# Fitting a nanobody to an HNH endonuclease family protein

The starting design is a nanobody that lies against a largely helical face of its target, a bacterial HNH endonuclease family protein.

Target: MILLHSYLYAGGDQNELFDNDIEIEHIFPKKWQDTNYDGWLYADAESYLERLGNKIPFEKKLNIQAGNGYFGVKKVKYSDSSVYEVKCLGNYYKNDWIKDDIEKREESMIDRLISFFKENL

Starting binder: QVQLQESGGGLVQAGGSLRLSCAASGRLDNVIIEGWFRKAPGKEREFVAAIALRRGSLYYADSVKGRFAFSRDNAKNTVYLQMNSLKPEDTAVYYCVALELSLSESNPLSRRVYWGQGTQVTVSS

Predicted complex (target, then binder):
């Protein structure tokens, strides 16, 4: 039960981080057109916005401070998060968050979900 | 809510085969994993096989690899477990299981596990 979110977002650490002030952050932002993301086709953006690989729980207070724009700017505030995976995004090696990044994270999340399924059901 | 209904269990001699079915109904949009677990008397529940529905990748417990084959009919929302080369230690109640995960702004931690009622598989020597 609390173990699932640990598998997904806390690197398997059972120290629970989710408080009442969590909301869903879209890493590639819903207002992507305002951020002038180069090379995105409209159909791709619509397809990827709601993928598991693009959504992460993030403290509401920090989310407001991070804004709704370009990943390279938002990631500065990700570093302040107590959610392990959000903090890791703050140290992401590049400033772009594109289709391939969403896909790779989604693959990793599926692996974590399978591990949870096998070990805790 | 998701409903799972198993069928196909029975009595079979060692070396034989059975095919289990699990029909899923209800709201399936957020089901991300379907699988099989088994429970034998005096033993803890054991993972058997699973499919990650979006990716289509298959996972098996070491004890059944090469003997069991998991498949899915997307049109019927039904998963199958083909069990070959059955051994007495495969005797158990087999449960179909579904994991639902919803990441919505109103319910960012919504998750549910649904279990079927189980179907008995008995392998005699």
């Amino acid at each position: 039960m609390i173990l699932l979110h640990s598998y997904l977002y806390a690197g398997g650490d059972q120290n629970e981080l989710f408080d009442n002030d969590i909301e869903i952050e879209h890493i590639f932002p819903k207002k992507w057109q305002d951020t002038n993301y180069d090379g995105w086709l409209y159909a791709d953006a619509e397809s990827y916005l709601e993928r598991l690989g693009n959504k992460i729980p993030f403290e509401k207070k920090l989310n407001i401070q991070a804004g709704n724009g370009y990943f390279g700017v938002k990631k500065v505030k990700y570093s302040d998060s107590s959610v392990y995976e959000v903090k890791c995004l703050g140290n992401y090696y590049k400033n772009d968050w594109i289709k391939d990044d969403i896909e790779k994270r989604e693959e990793s999340m599926i692996d974590r979900l399978i591990s949870f399924f096998k070990e805790n059901l | 809510q998701v409903q799972l209904q198993e069928s196909g269990g029975g009595l079979v001699q060692a070396g034989g085969s059975l095919r289990l079915s699990c029909a899923a109904s209800g709201r399936l949009d957020n089901v991300i994993i379907e699988g099989w677990f088994r429970k034998a008397p005096g033993k803890e529940r054991e993972f058997v096989a699973a499919i990650a529905l979006r990716r289509g990748s298959l996972y098996y417990a070491d004890s059944v690899k090469g003997r069991f084959a998991f498949s899915r009919d997307n049109a019927k929302n039904t998963v199958y477990l083909q069990m070959n080369s059955l051994k007495p230690e495969d005797t158990a109640v087999y449960y179909c299981v579904a994991l639902e995960l919803s990441l919505s702004e109103s319910n960012p931690l919504s998750r549910r596990v649904y279990w079927g009622q189980g179907t008995q598989v008995t392998v005699s020597s």

Numbering runs sequentially along each chain, and residues are the binder's unless marked as the target's. The framework and all three CDR loops meet the helix carrying target L113, I114 and F117, while CDR3 also reaches target H5, I24 and K55. None of these binders has been made or tested; structures and outcomes alike are computed.

## 1. S104T+S110G

Problem: Should we expect S104T+S110G to boost binding?

Solution: Yes, a boost is predicted, and both CDR3 changes carry forward. Position 104 still only grazes target I24, and 110 makes no lasting contact. The pair may act by adjusting the loop, since L99 now reaches target L113 and P108 reaches target E23.

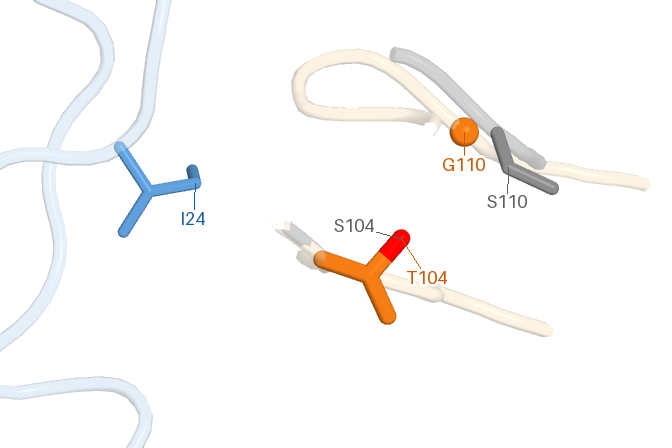
S104T+S110G and target I24, with old side chains gray, new ones orange and target residues blue. Dashes in these pictures mark polar contacts in a single prediction; the text goes by what most predictions agree on, which may be fewer bonds.

## 2. I32M+G110S

Problem: Does I32M+G110S leave binding intact, or change it?

Solution: Predicted binding stays about the same, so neither change is kept. In CDR1, methionine rests against target L113, which isoleucine only brushes. Position 110 remains uninvolved, while P108 loses target I22 and E23, perhaps offsetting any gain.

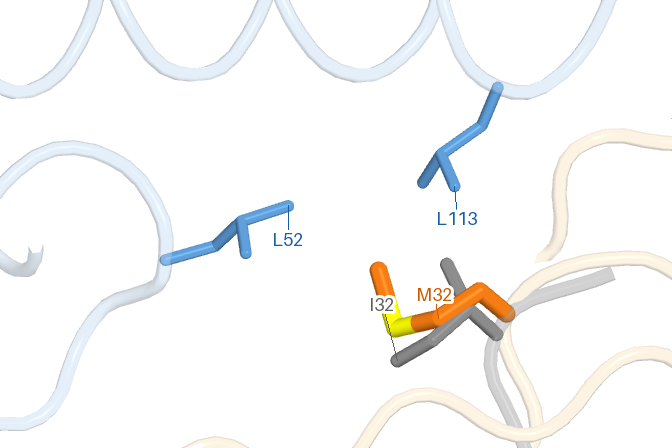
I32M with target L52 and L113.

## 3. R55I

Problem: Should R55I bind worse than the best design so far?

Solution: Yes, it is predicted to be worse, and arginine stays. Either side chain at this CDR2 position touches target I110. Arginine's positive charge probably suits the acidic surroundings, which include target E106 and E107.

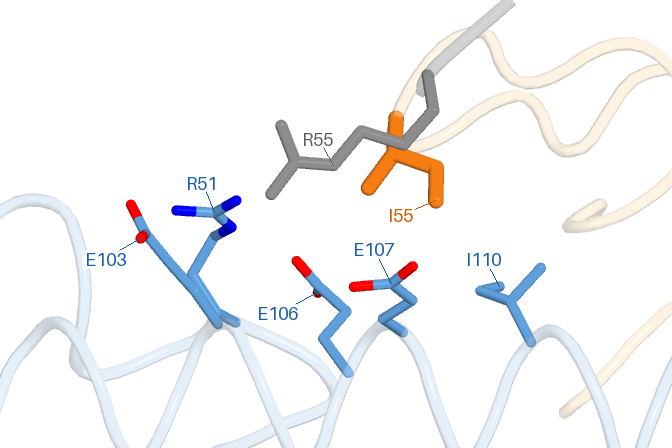
R55I with target E103, E106, E107 and I110.

## 4. Y59D+P108T

Problem: Is Y59D+P108T worth synthesizing for tighter binding?

Solution: No, we expect weaker binding. In CDR2, aspartate trades tyrosine's packing against target I114 for a salt bridge to target K118. In CDR3, threonine loses proline's contacts with target I22, E23 and I24. Either loss could outweigh the new charge pair.

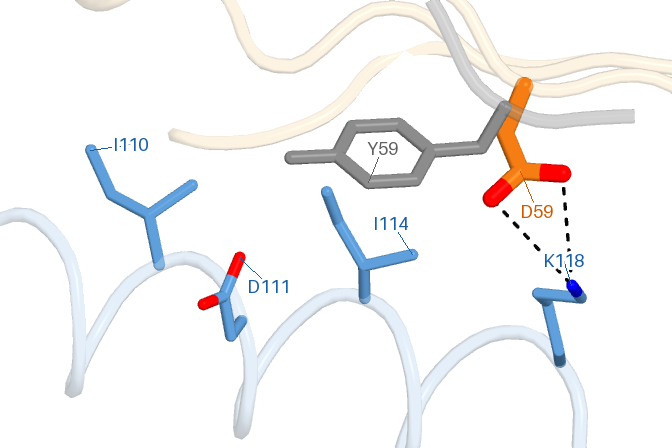
Y59D with target I114 and K118.

## 5. L99S+L101G

Problem: Is a boost in binding likely from L99S+L101G?

Solution: No, expect a steep decline. In CDR3, L99 covers target L113 and F117, and L101 covers target L8, L52 and L113. The variant cannot be placed reliably, plausibly because serine and glycine supply so little hydrophobic surface.

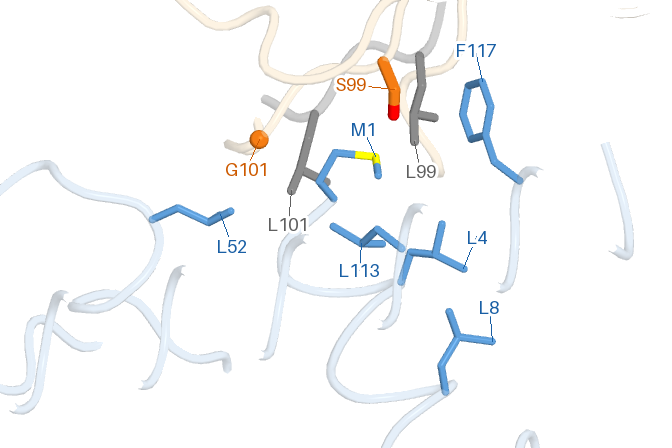
L99S+L101G with target L8, L52, L113 and F117.

## 6. L99M+L103N

Problem: Should L99M+L103N preserve binding, or alter it?

Solution: It alters predicted binding for the worse. M99 keeps leucine's partners and adds target F116. N103 retains the backbone hydrogen bond to target K55 and bonds to target Y9, but gives up packing against target L52 and K55. That loss is the likelier cause, though the changes are not separated.

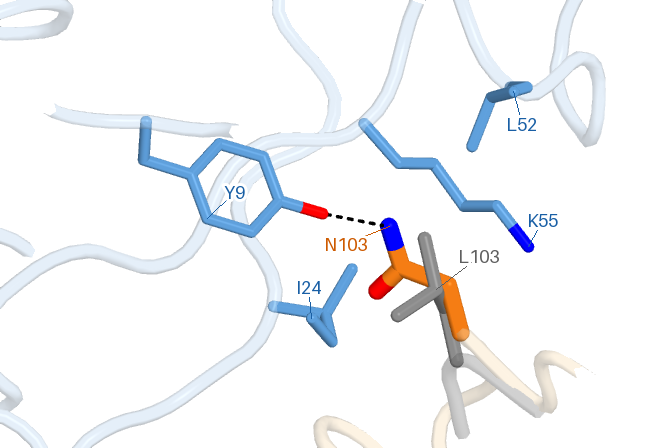
L103N with target Y9, L52 and K55.

## 7. V97F

Problem: As we decide what to keep, should V97F bind worse than the best design so far?

Solution: Yes, far worse by prediction. Both residues touch target F117 from the base of CDR3, but with phenylalanine, A50 loses that same partner and R45 loses its hydrogen bond to the backbone of target L121. The ring probably crowds a space that valine already fills.

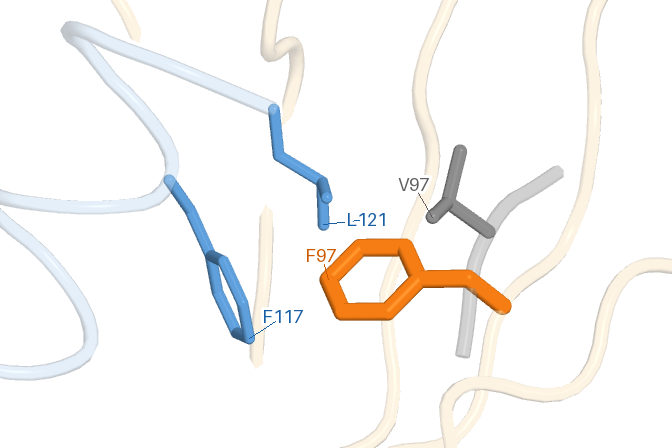
V97F with target F117 and L121.

## 8. L101F+L109H

Problem: If tighter binding is the goal, is L101F+L109H worth making?

Solution: Probably not; computed binding looks unchanged, and both leucines stay. F101 adds target L4 to its partners, while H109 keeps target H5 but loses target F18 and P57. Gain and loss may cancel.

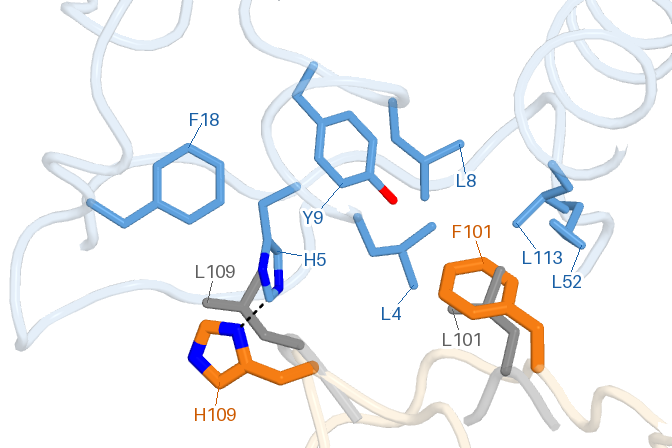
L101F+L109H with target L4, H5, L8 and F18.

## 9. R55P+L109P

Problem: Should we expect R55P+L109P to strengthen binding?

Solution: No, a large decline is predicted. Position 55 lets go of target I110, position 109 leaves target H5, F18 and P57, and the binder shifts. Proline restricts the backbone and lacks an amide hydrogen, so either loop may be distorted.

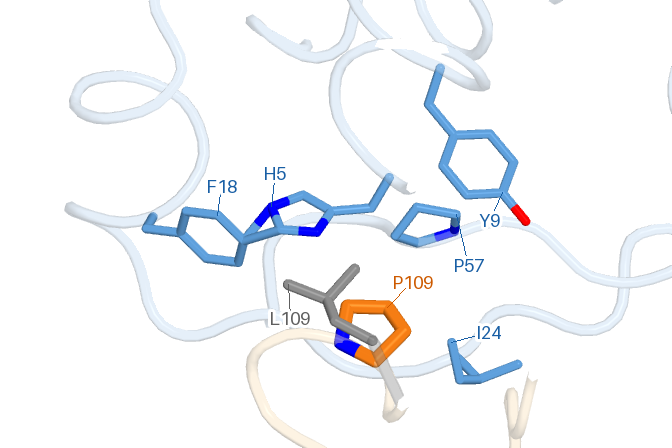
L109P with target H5, F18 and P57.

## 10. L103G

Problem: Will L103G leave binding intact, or change it?

Solution: Expect a change, much for the worse. Glycine loses leucine's packing against target L52 and K55, along with the backbone hydrogen bond. Farther away, F47 and A50 lose target F117, suggesting that this leucine helps seat the whole binder.

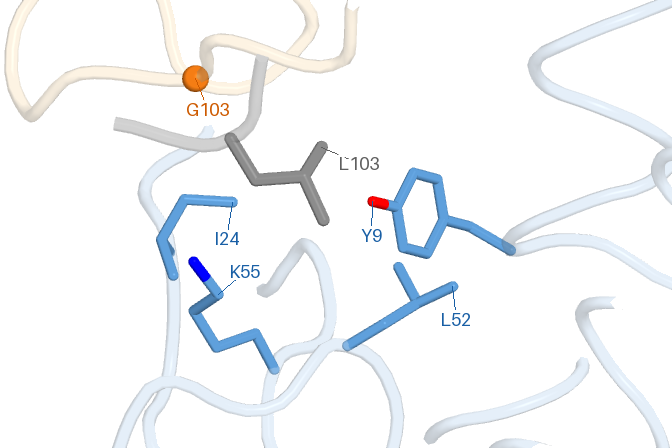
L103G with target Y9, I24, L52 and K55.

## 11. G35K+P108D

Problem: Would G35K+P108D bind worse than the best design so far?

Solution: Yes, predicted binding is far worse. No dependable bound arrangement emerges, so we reason from the old contacts. G35 in CDR1 grazes target F117, where a long, charged lysine may not fit. Aspartate at 108 would replace proline's packing with a negative charge near target E23.

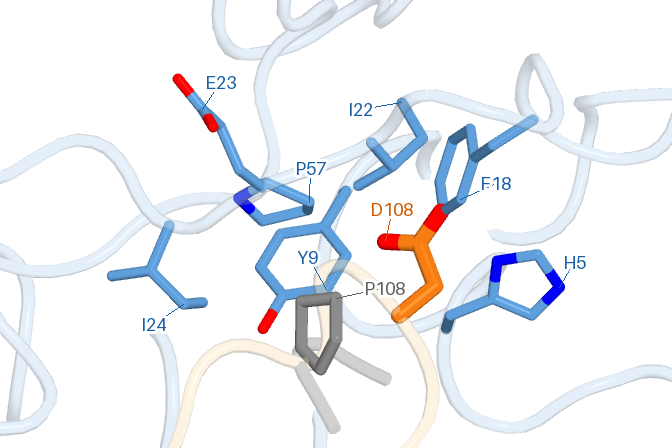
P108D laid onto the earlier design's pose, with target I22, E23 and I24.

## 12. E105D

Problem: Is E105D worth synthesizing if we want tighter binding?

Solution: Yes, it is predicted to bind better and carries forward. This CDR3 residue gives up a salt bridge to target K30 and hydrogen-bonds to the backbone of target I24. The shorter side chain may fit the strand better, but it also approaches the like-charged target E23, so the contacts explain the gain only partly.

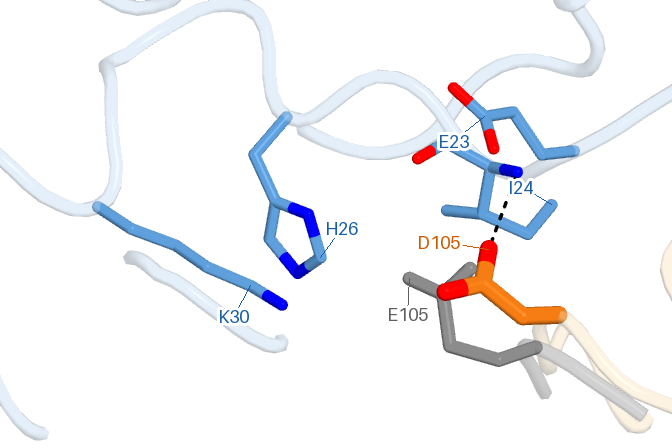
E105D with target E23, I24 and K30.

## 13. I32R+R111Y

Problem: Can we expect I32R+R111Y to boost binding?

Solution: Yes, modelled binding improves, and both changes are kept. Position 32 stays at the fringe, near target L113. In CDR3, R111 touches just target L4, whereas tyrosine lies against target M1, L4, H5 and F116 and hydrogen-bonds to the backbone of target M1. The ring plausibly suits this largely nonpolar patch, though neither change is tried alone.

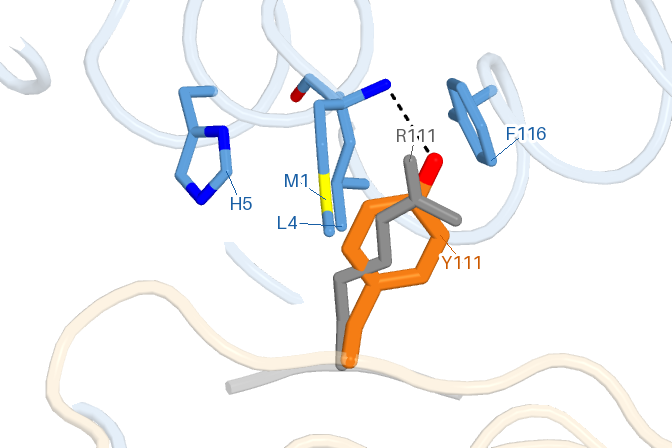
R111Y with target M1, L4, H5 and F116.

## 14. I33V+S102R

Problem: Does I33V+S102R change binding, or leave it intact?

Solution: It leaves predicted binding intact and is not adopted. In CDR1, the smaller valine loses target L113 but holds target I114 and F117, which may be enough. In CDR3, neither serine nor arginine at 102 engages the target consistently.

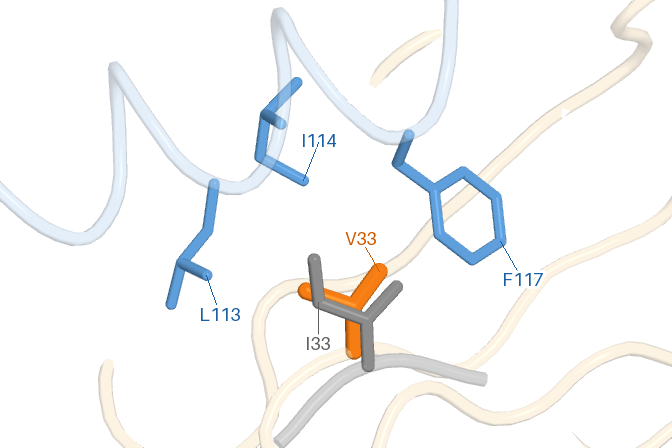
I33V with target L113, I114 and F117.

## 15. V113T

Problem: Should V113T bind less well than the best design so far?

Solution: No, expect about the same, so valine stays. Threonine has a similar branched shape, which probably explains why this CDR3 position still rests against target L121.

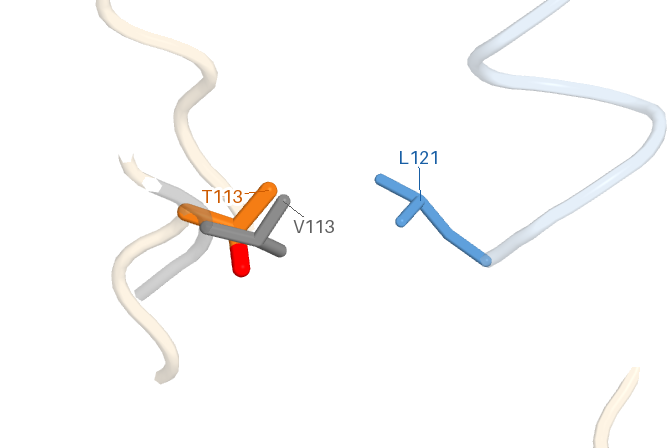
V113T with target L121.

## 16. L99E+P108S

Problem: Does L99E+P108S merit synthesis for tighter binding?

Solution: No, it is predicted to bind far worse. Its placement is too uncertain to assign new contacts. Glutamate would put a charge where leucine meets target F117, and serine removes the rigid ring lying along target I22, E23 and I24. Either could be responsible.

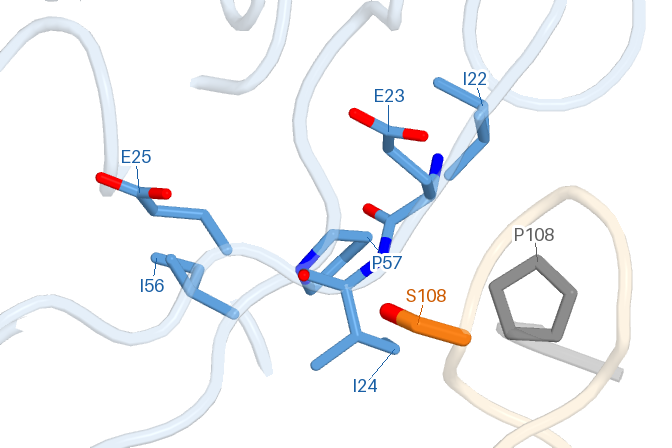
P108S laid onto the earlier design's pose, with target I22, E23 and I24.

## 17. D105F

Problem: Should we expect a boost from D105F?

Solution: No, expect little change, and aspartate stays. Phenylalanine loses the hydrogen bond to target I24 but replaces a like-charge encounter with packing against target E23. L103 also regains its backbone bond to target K55. Aspartate's hydrogen bond therefore seems replaceable.

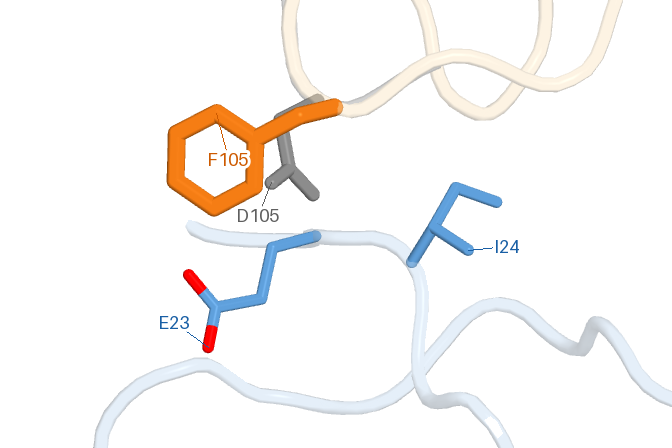
D105F with target E23 and I24.

## 18. R54Y+P108R

Problem: Would R54Y+P108R leave binding as it is, or change it?

Solution: Predicted binding changes greatly for the worse. In CDR2, tyrosine hydrogen-bonds to target R51 and E106 but forfeits arginine's salt bridge to the latter. R108 leaves the strand that proline covers and only skims target D19, while D105 loses its bond to target I24. The blame cannot be assigned to one change.

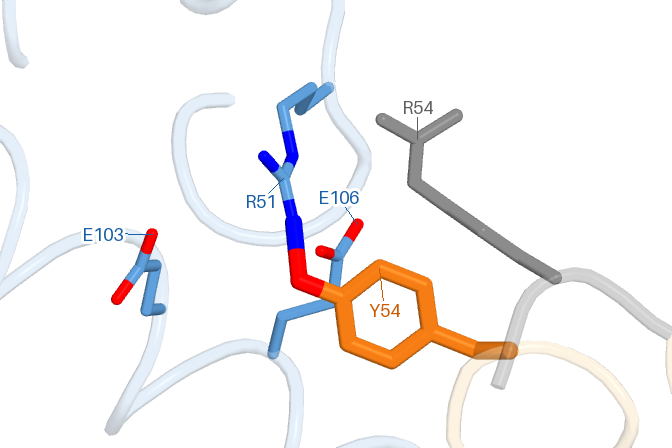
R54Y with target R51, E103 and E106.

## What the target wants

The best design overall is design 13, which carries I32R+S104T+E105D+S110G+R111Y. It is predicted to bind far better than the start, with a confidently modelled interface.

Final binder: QVQLQESGGGLVQAGGSLRLSCAASGRLDNVRIEGWFRKAPGKEREFVAAIALRRGSLYYADSVKGRFAFSRDNAKNTVYLQMNSLKPEDTAVYYCVALELSLTDSNPLGYRVYWGQGTQVTVSS

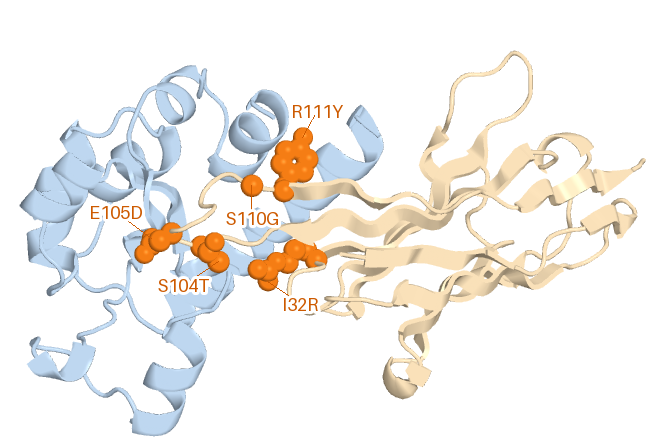
The final complex, with the target pale blue, the binder pale orange and side chains that differ from the start as orange spheres.

The predictions favor a close hydrophobic fit around target F117 and L121, supplied by I33, F37, F47, A50, V97, L99, V113 and W115. CDR3 extends that surface with leucines at 101, 103 and 109, and with proline at 108 along the strand at target I24. Every design replacing P108 fares worse, although each carries a second change.

Around this core, they favor arginine at 55, and perhaps 54, beside the target's acidic residues, and aspartate over glutamate at 105, where phenylalanine does about as well. Tyrosines at 59 and 111 appear useful, and T104 with G110 may help shape the loop, but that evidence comes from paired changes.

They argue against extra bulk at 97, removing the side chain at 103, and combinations that bring charged or small polar residues into the hydrophobic core or new prolines into the contact loops.